The target is an ABM domain-containing protein.

Target sequence: MDVSVYTLGIWLVKPGHEDDFVKAWKDMADRTHKDYPGGRGLLMRDRDVPNRFISTGPWASLEQVEQWRASAAFTEGLASVRDIIEHFEPHTLDEAATIG

Starting nanobody, numbered sequentially along the chain: QVQLVESGGGLAKPGGSLRLSCVATGTTLDIYDLGWYRQAPGKDRELVAEISFTGKTNYADSVKGRFTISRDDAKNAVYLQMSDLKSEDTAVYYCNIRAPWASPGRGSRGNYWGQGTRVTVSS

In silico complex, binder last:
Amino acid sequence: MDVSVYTLGIWLVKPGHEDDFVKAWKDMADRTHKDYPGGRGLLMRDRDVPNRFISTGPWASLEQVEQWRASAAFTEGLASVRDIIEHFEPHTLDEAATIG
Amino acid sequence: QVQLVESGGGLAKPGGSLRLSCVATGTTLDIYDLGWYRQAPGKDRELVAEISFTGKTNYADSVKGRFTISRDDAKNAVYLQMSDLKSEDTAVYYCNIRAPWASPGRGSRGNYWGQGTRVTVSS
Repeated sequence: MDVSVYTLGIWLVKPGHEDDFVKAWKDMADRTHKDYPGGRGLLMRDRDVPNRFISTGPWASLEQVEQWRASAAFTEGLASVRDIIEHFEPHTLDEAATIG
Repeated sequence: QVQLVESGGGLAKPGGSLRLSCVATGTTLDIYDLGWYRQAPGKDRELVAEISFTGKTNYADSVKGRFTISRDDAKNAVYLQMSDLKSEDTAVYYCNIRAPWASPGRGSRGNYWGQGTRVTVSS
């Protein structure tokens, strides 16, 4: 898949809800992958701030990201975690540089 | 199509109260951050109050303790309870809803504004 754009999410999870959040994020990602199978999503946990997570995923186009953010996979997924997170900071990113 | 309809504005005396309502159609509100802004004649539009989709609130210093924002996602509505009104609260009040990924700019996808409701506070 030719990657044109990346999404990144910074999640601050209510303490004690981290395992529930990981399960919910995985369910949302699995639903997303069924509709947009070209890329790999990743959820990473901050080693220094144990309730902070960073999600990222490559996308073929900005149009695809916009369709996804309007989709049931995303909207229902985000709604499912609203009560167990303190903060969600989404970003849509272009590649600025690469190595290796 | 997303539309926001404000109501509840009008004339009030100093020390009085008003409750503003904003009802959305064409979307559900449960993943949106919701807000009230105001614009007095000759001034820039300014944030009055906001409530995130996780329920966290933020208020301008000038209204803290006097105004309360709330949301009712089942009714697709956001409210502003205004108490102890002052003449400096006179403005057109605008409802705003914004997806977490949207910028606050006009015309952005996921960022929508109402047409405004006028509040006048005078003796």

All structures and outcomes here are computed predictions, and none has been checked in the laboratory.

Q: What does D30E do in the nanobody's CDR1?

A: The candidate ranks about the same, so the starting design stays. D30 makes a backbone hydrogen bond with target R82, whereas the longer E30 only grazes target A79 and R82. The negative charge is preserved, and the extra reach brings no evident benefit.

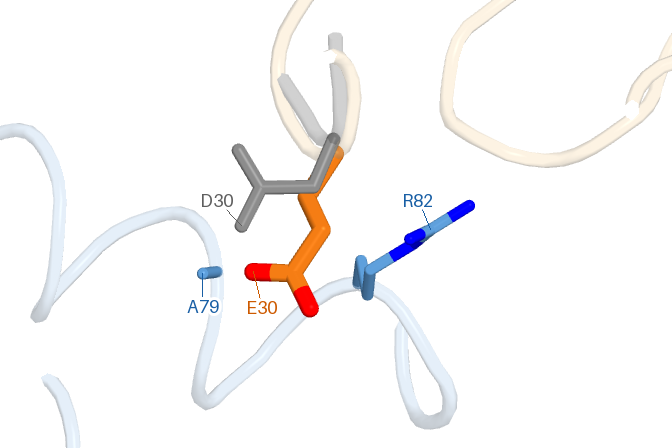
D30E near target A79 and R82, with the old side chain gray, the new one orange and target residues blue. Dashes in these pictures mark polar contacts in a single prediction; the discussion ignores those that don't recur across predictions.

Q: How does T54Y, in CDR2, fare?

A: It ranks better and becomes the best design so far. T54 rests against target I85 alone, while Y54 extends along I85, E86, H87 and F88 and hydrogen-bonds to H87. A broad ring with a polar tip probably suits this stretch of mixed hydrophobic and polar side chains.

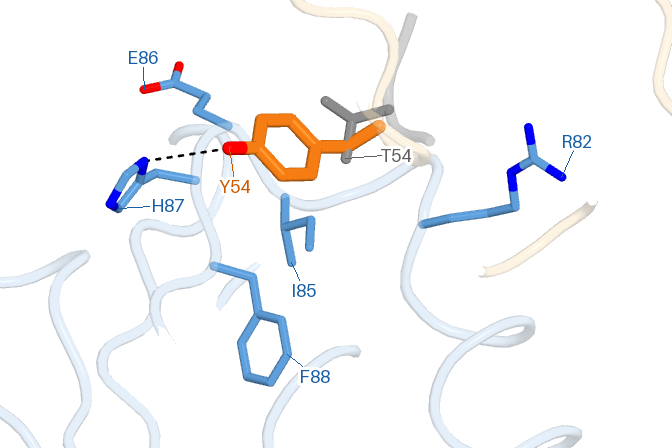
T54Y with target R82, I85, E86, H87 and F88.

Q: With Y54 in place, what comes of I31L/K56Y?

A: The pair ranks worse and is dropped. In CDR1, leucine meets the same helical target residues as isoleucine: T75, L78 and A79. In CDR2, neither K56 nor Y56 holds a steady contact with the target. The contacts do not explain the decline.

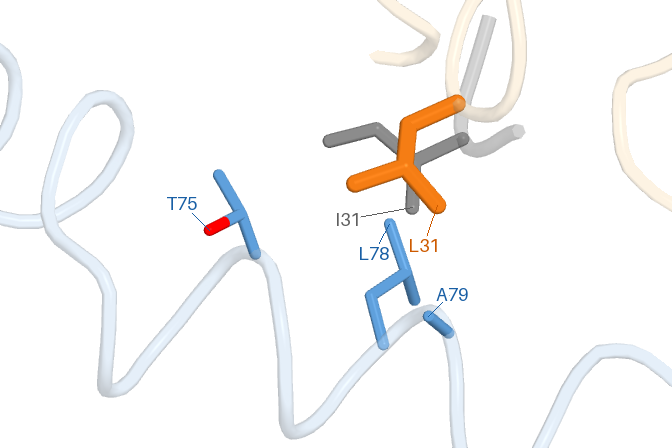
I31L beside target T75, L78 and A79.

Q: What happens when F53L/Y54D/P100I/W101D alters CDR2 and CDR3 together?

A: This candidate ranks far worse, with no reliable placement on the target, and is discarded. Besides Y54, it removes binder F53, which lies against target L78, R82, I85 and F88; P100, against F88 and P90; and W101, against R69, F74 and P90. Trading rings for smaller or charged groups probably strips away hydrophobic contact, though no single change can be blamed.

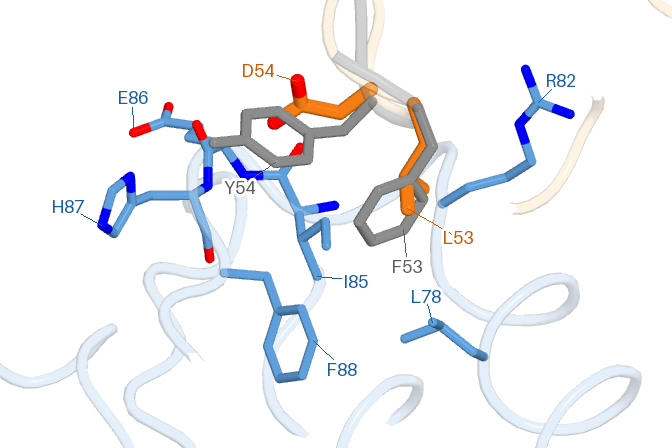
F53L and Y54D, laid onto the earlier design's pose, with target L78, R82, I85, E86, H87 and F88.

Q: Where does I31L/Y54T/G105R/G110Y land?

A: It ranks better, and all four changes enter the best design so far. L31 keeps the contacts with target T75, L78 and A79. The restored T54 gives up target H87 and F88 but sits against I85 and E86, hydrogen-bonding to the E86 backbone. In CDR3, R105 has no lasting target contact and Y110 brushes target R69 and A70. Replacing glycines may stiffen that loop, but the gain belongs to the set as a whole.

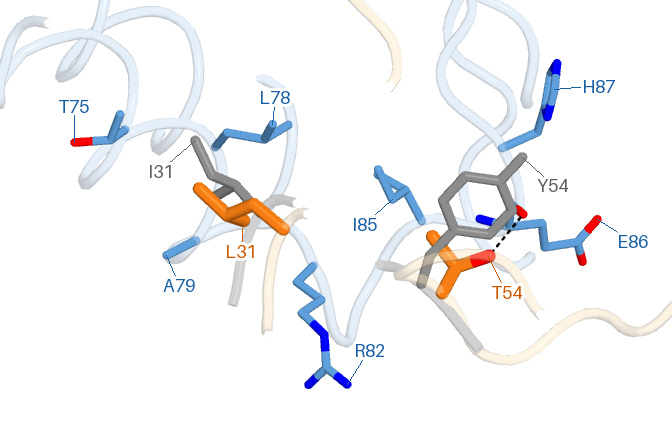
Y54T and I31L with target T75, L78, A79, R82, I85, E86 and H87.

Q: What is the effect of L31I/R109I?

A: The result ranks far worse, so binder L31 and R109 stay. Isoleucine at 31 reaches the same helical patch as leucine. R109 in CDR3, which began in a salt bridge with target E66, by now only skims target A70, and I109 loses that touch. So small a contact difference hardly accounts for the fall.

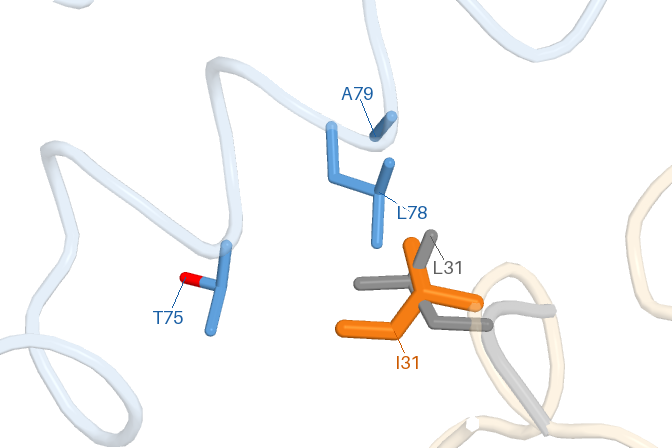
L31I against target T75, L78 and A79.

Q: How do D30E/K56Y work as a pair?

A: Together they rank better and are carried into the best design so far. E30 retains the backbone hydrogen bond with target R82, and Y56 lies against target E86, as K56 does in the preceding design. The ring may offer a broader surface there, but the partners are unchanged and the cause is uncertain. Neither change was part of an improvement earlier, which suggests that the surrounding sequence matters.

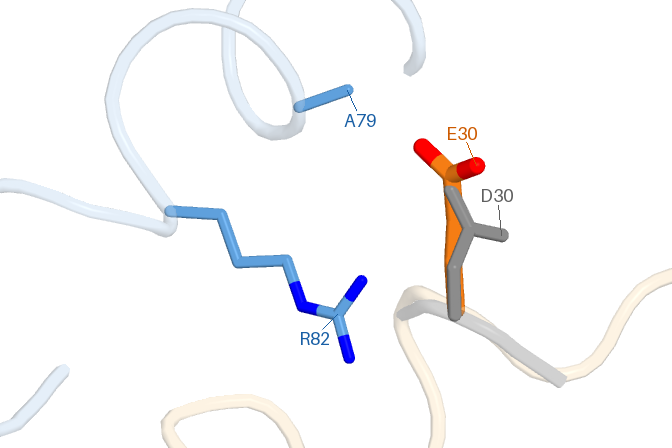
D30E alongside target A79 and R82.

Q: What does adding a hydroxyl through F53Y do?

A: On its own, this change ranks far worse, and F53 is kept. Y53 preserves the contacts with target L78 and R82, including the backbone hydrogen bond, but loses I85 and F88. The likely reason is that a polar tip fits poorly among these hydrophobic side chains.

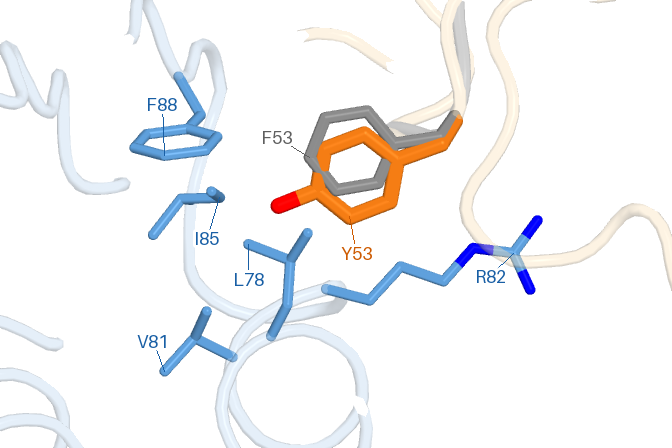
F53Y among target L78, V81, R82, I85 and F88.

Q: What about L31I/Y56T/A99L/R109K?

A: The combination ranks far worse and is set aside. I31 keeps its helical partners, but the short T56 only just reaches target E86, and K109 loses the light touch on target A70. Binder position 99 in CDR3 makes no steady contact as alanine or leucine. Thinner contact at 56 may contribute, as might a change in loop shape.

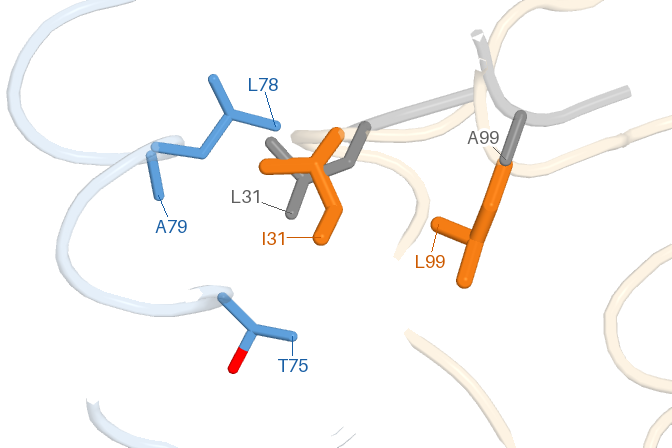
L31I and A99L, with target T75, L78 and A79.

Q: How does the design respond to F53Y/T54E/Y56R/P100F?

A: It ranks far worse and has no dependable docked position, so nothing is adopted. F53Y is already costly alone. In addition, T54E replaces a hydrogen-bonding threonine with an acid beside acidic target E86, Y56R removes the ring next to E86, and P100F puts bulk where proline fits against target F88 and P90. These could all add to the loss.

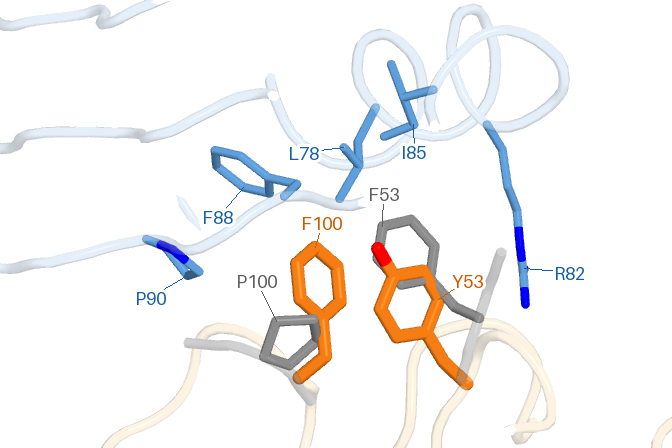
F53Y and P100F with target L78, R82, I85, F88 and P90.

Q: What follows from L31I/S52I/Y56S/R109K?

A: A worse ranking leaves the best design so far unchanged. I31 keeps its partners, and CDR2 position 52 has no steady target contact before or after. S56 loses target E86, K109 loses A70, and binder W101 slips off target L78. Binder E30 gains contact with A79 and a salt bridge to R82, which apparently do not compensate.

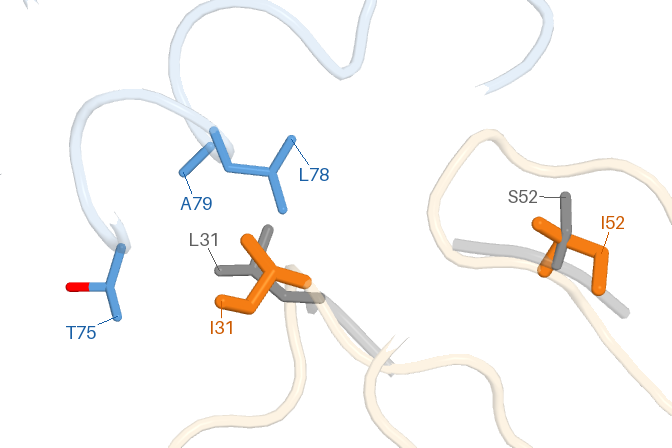
L31I and S52I, with target T75, L78 and A79.

Q: How does L31R/F53L/W101F/R106F compare?

A: Far worse is where it ranks, without a credible pose, and it is dropped. Binder L31, F53 and W101 all touch target L78, so introducing a charge at one and shrinking the others plausibly disrupts a shared hydrophobic cluster. R106 in CDR3 has no steady contact to lose.

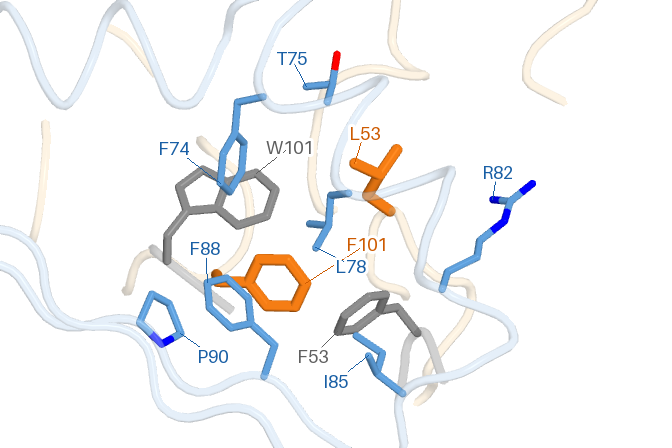
W101F and F53L with target F74, T75, L78, R82, I85, F88 and P90.

Q: What if L31I/Y56K restores two starting residues?

A: The candidate ranks worse, so L31 and Y56 remain. I31 meets the usual helical patch, but K56 no longer holds against target E86, and binder T54 loses its packing there too. Tyrosine may help seat CDR2 in this background, although its effect is not separated from the change at 31.

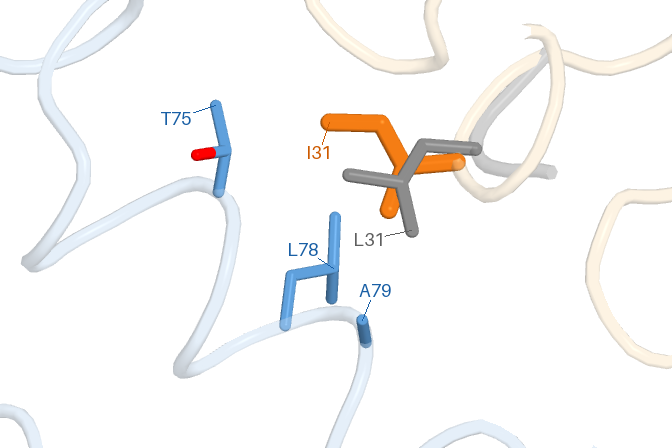
L31I next to target T75, L78 and A79.

Q: What results from L31K/R106F/R109L/Y110W?

A: This set ranks far worse and is rejected, with no trustworthy complex predicted. Lysine brings a charge to where L31 meets the largely nonpolar target T75, L78 and A79, a plausible mismatch. The replaced CDR3 residues touch the target lightly at most, but they could still influence the loop's shape.

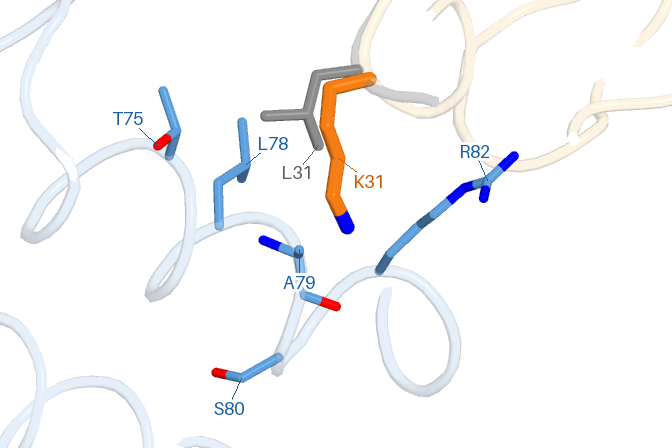
L31K, laid onto the earlier design's pose, with target T75, L78, A79, S80 and R82.

Q: How does E30P/L31F/Y56Q/R109P turn out?

A: It ranks far worse, finds no convincing pose and is not kept. Prolines restrict the backbone and might distort CDR3 or the part of CDR1 that hydrogen-bonds to target R82. F31 may crowd the target helix, and Q56 removes the ring beside target E86. Their separate effects are unknown.

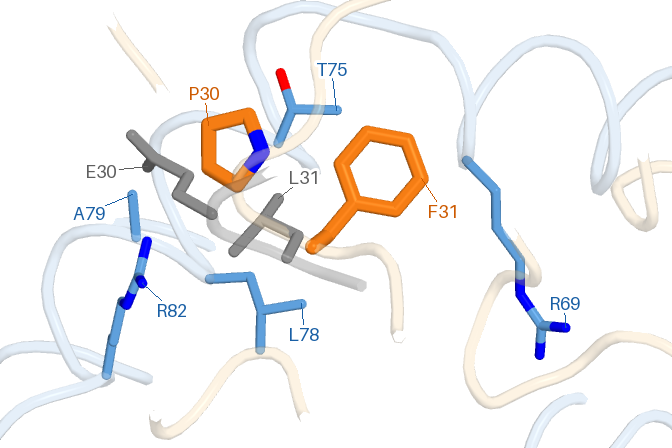
L31F and E30P with target R69, T75, L78, A79 and R82.

Q: What does F53W/R106Y/R109K/Y110W bring?

A: The ranking is about the same, so the best design so far stands. W53 keeps target L78, R82 and I85, with the backbone hydrogen bond, but loses F88. CDR3 engages more: Y106 contacts target E66, K109 forms a salt bridge with it, W110 settles against E66, R69 and A70, and binder R105 reaches target T92. These gains may offset a poorer fit at 53.

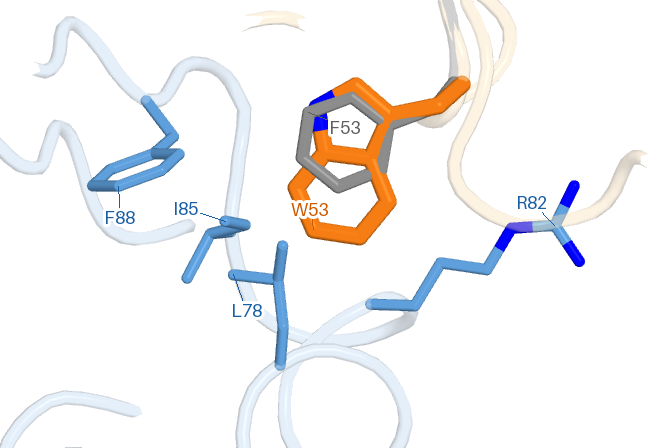
F53W with target L78, R82, I85 and F88.

Q: What is the outcome of F53S/R109K?

A: The pair ranks far worse, cannot be placed reliably and is discarded. Serine is too small and polar to replace the F53 ring against target L78, I85 and F88. That is the likelier cause, since K109 also appears in a candidate that holds its rank, though neither change is isolated here.

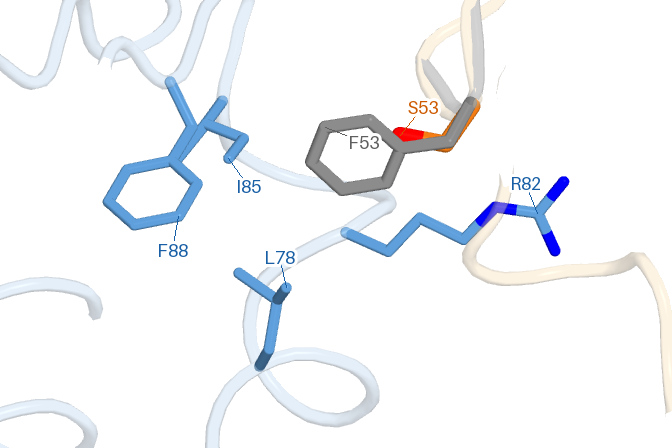
F53S, laid onto the earlier design's pose, with target L78, R82, I85 and F88.

The best design overall carries D30E/I31L/K56Y/G105R/G110Y, with position 54 back at threonine. It ranks far better than the start, and its interface is predicted with confidence.

Final sequence: QVQLVESGGGLAKPGGSLRLSCVATGTTLELYDLGWYRQAPGKDRELVAEISFTGYTNYADSVKGRFTISRDDAKNAVYLQMSDLKSEDTAVYYCNIRAPWASPRRGSRYNYWGQGTRVTVSS

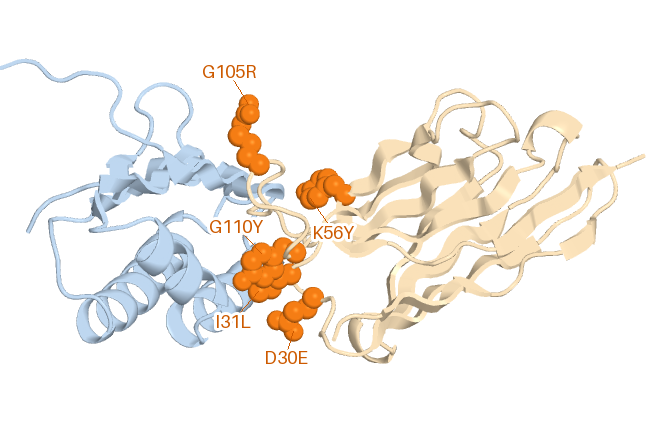
The final complex, with the target pale blue, the binder pale orange and side chains that differ from the start as orange spheres.

The predictions favor a binder that covers the target's hydrophobic surface around F74, L78, I85, F88 and P90. Binder L31, F53, P100 and W101 carry that contact, with an aliphatic side chain at 31, a nonpolar aromatic ring at 53, a compact proline at 100 and a large ring at 101. The clearest single-change evidence is for phenylalanine over tyrosine at 53.

Around this core, the models favor polar partners. Target R82 makes a backbone hydrogen bond with each of binder E30 and F53, and a salt bridge with framework D73, despite the like charge of binder R71 nearby. Target E86 is met by the hydrogen-bonding T54 and the ring of Y56, while tyrosine at 54 also helps in the starting background.

The predictions argue against a hydroxyl or a small side chain at 53. From combined changes only, they also caution against a charge at 31, an acid at 54, shrinking W101 and giving up Y56. Extra contacts near target E66 do not by themselves guarantee a better ranking.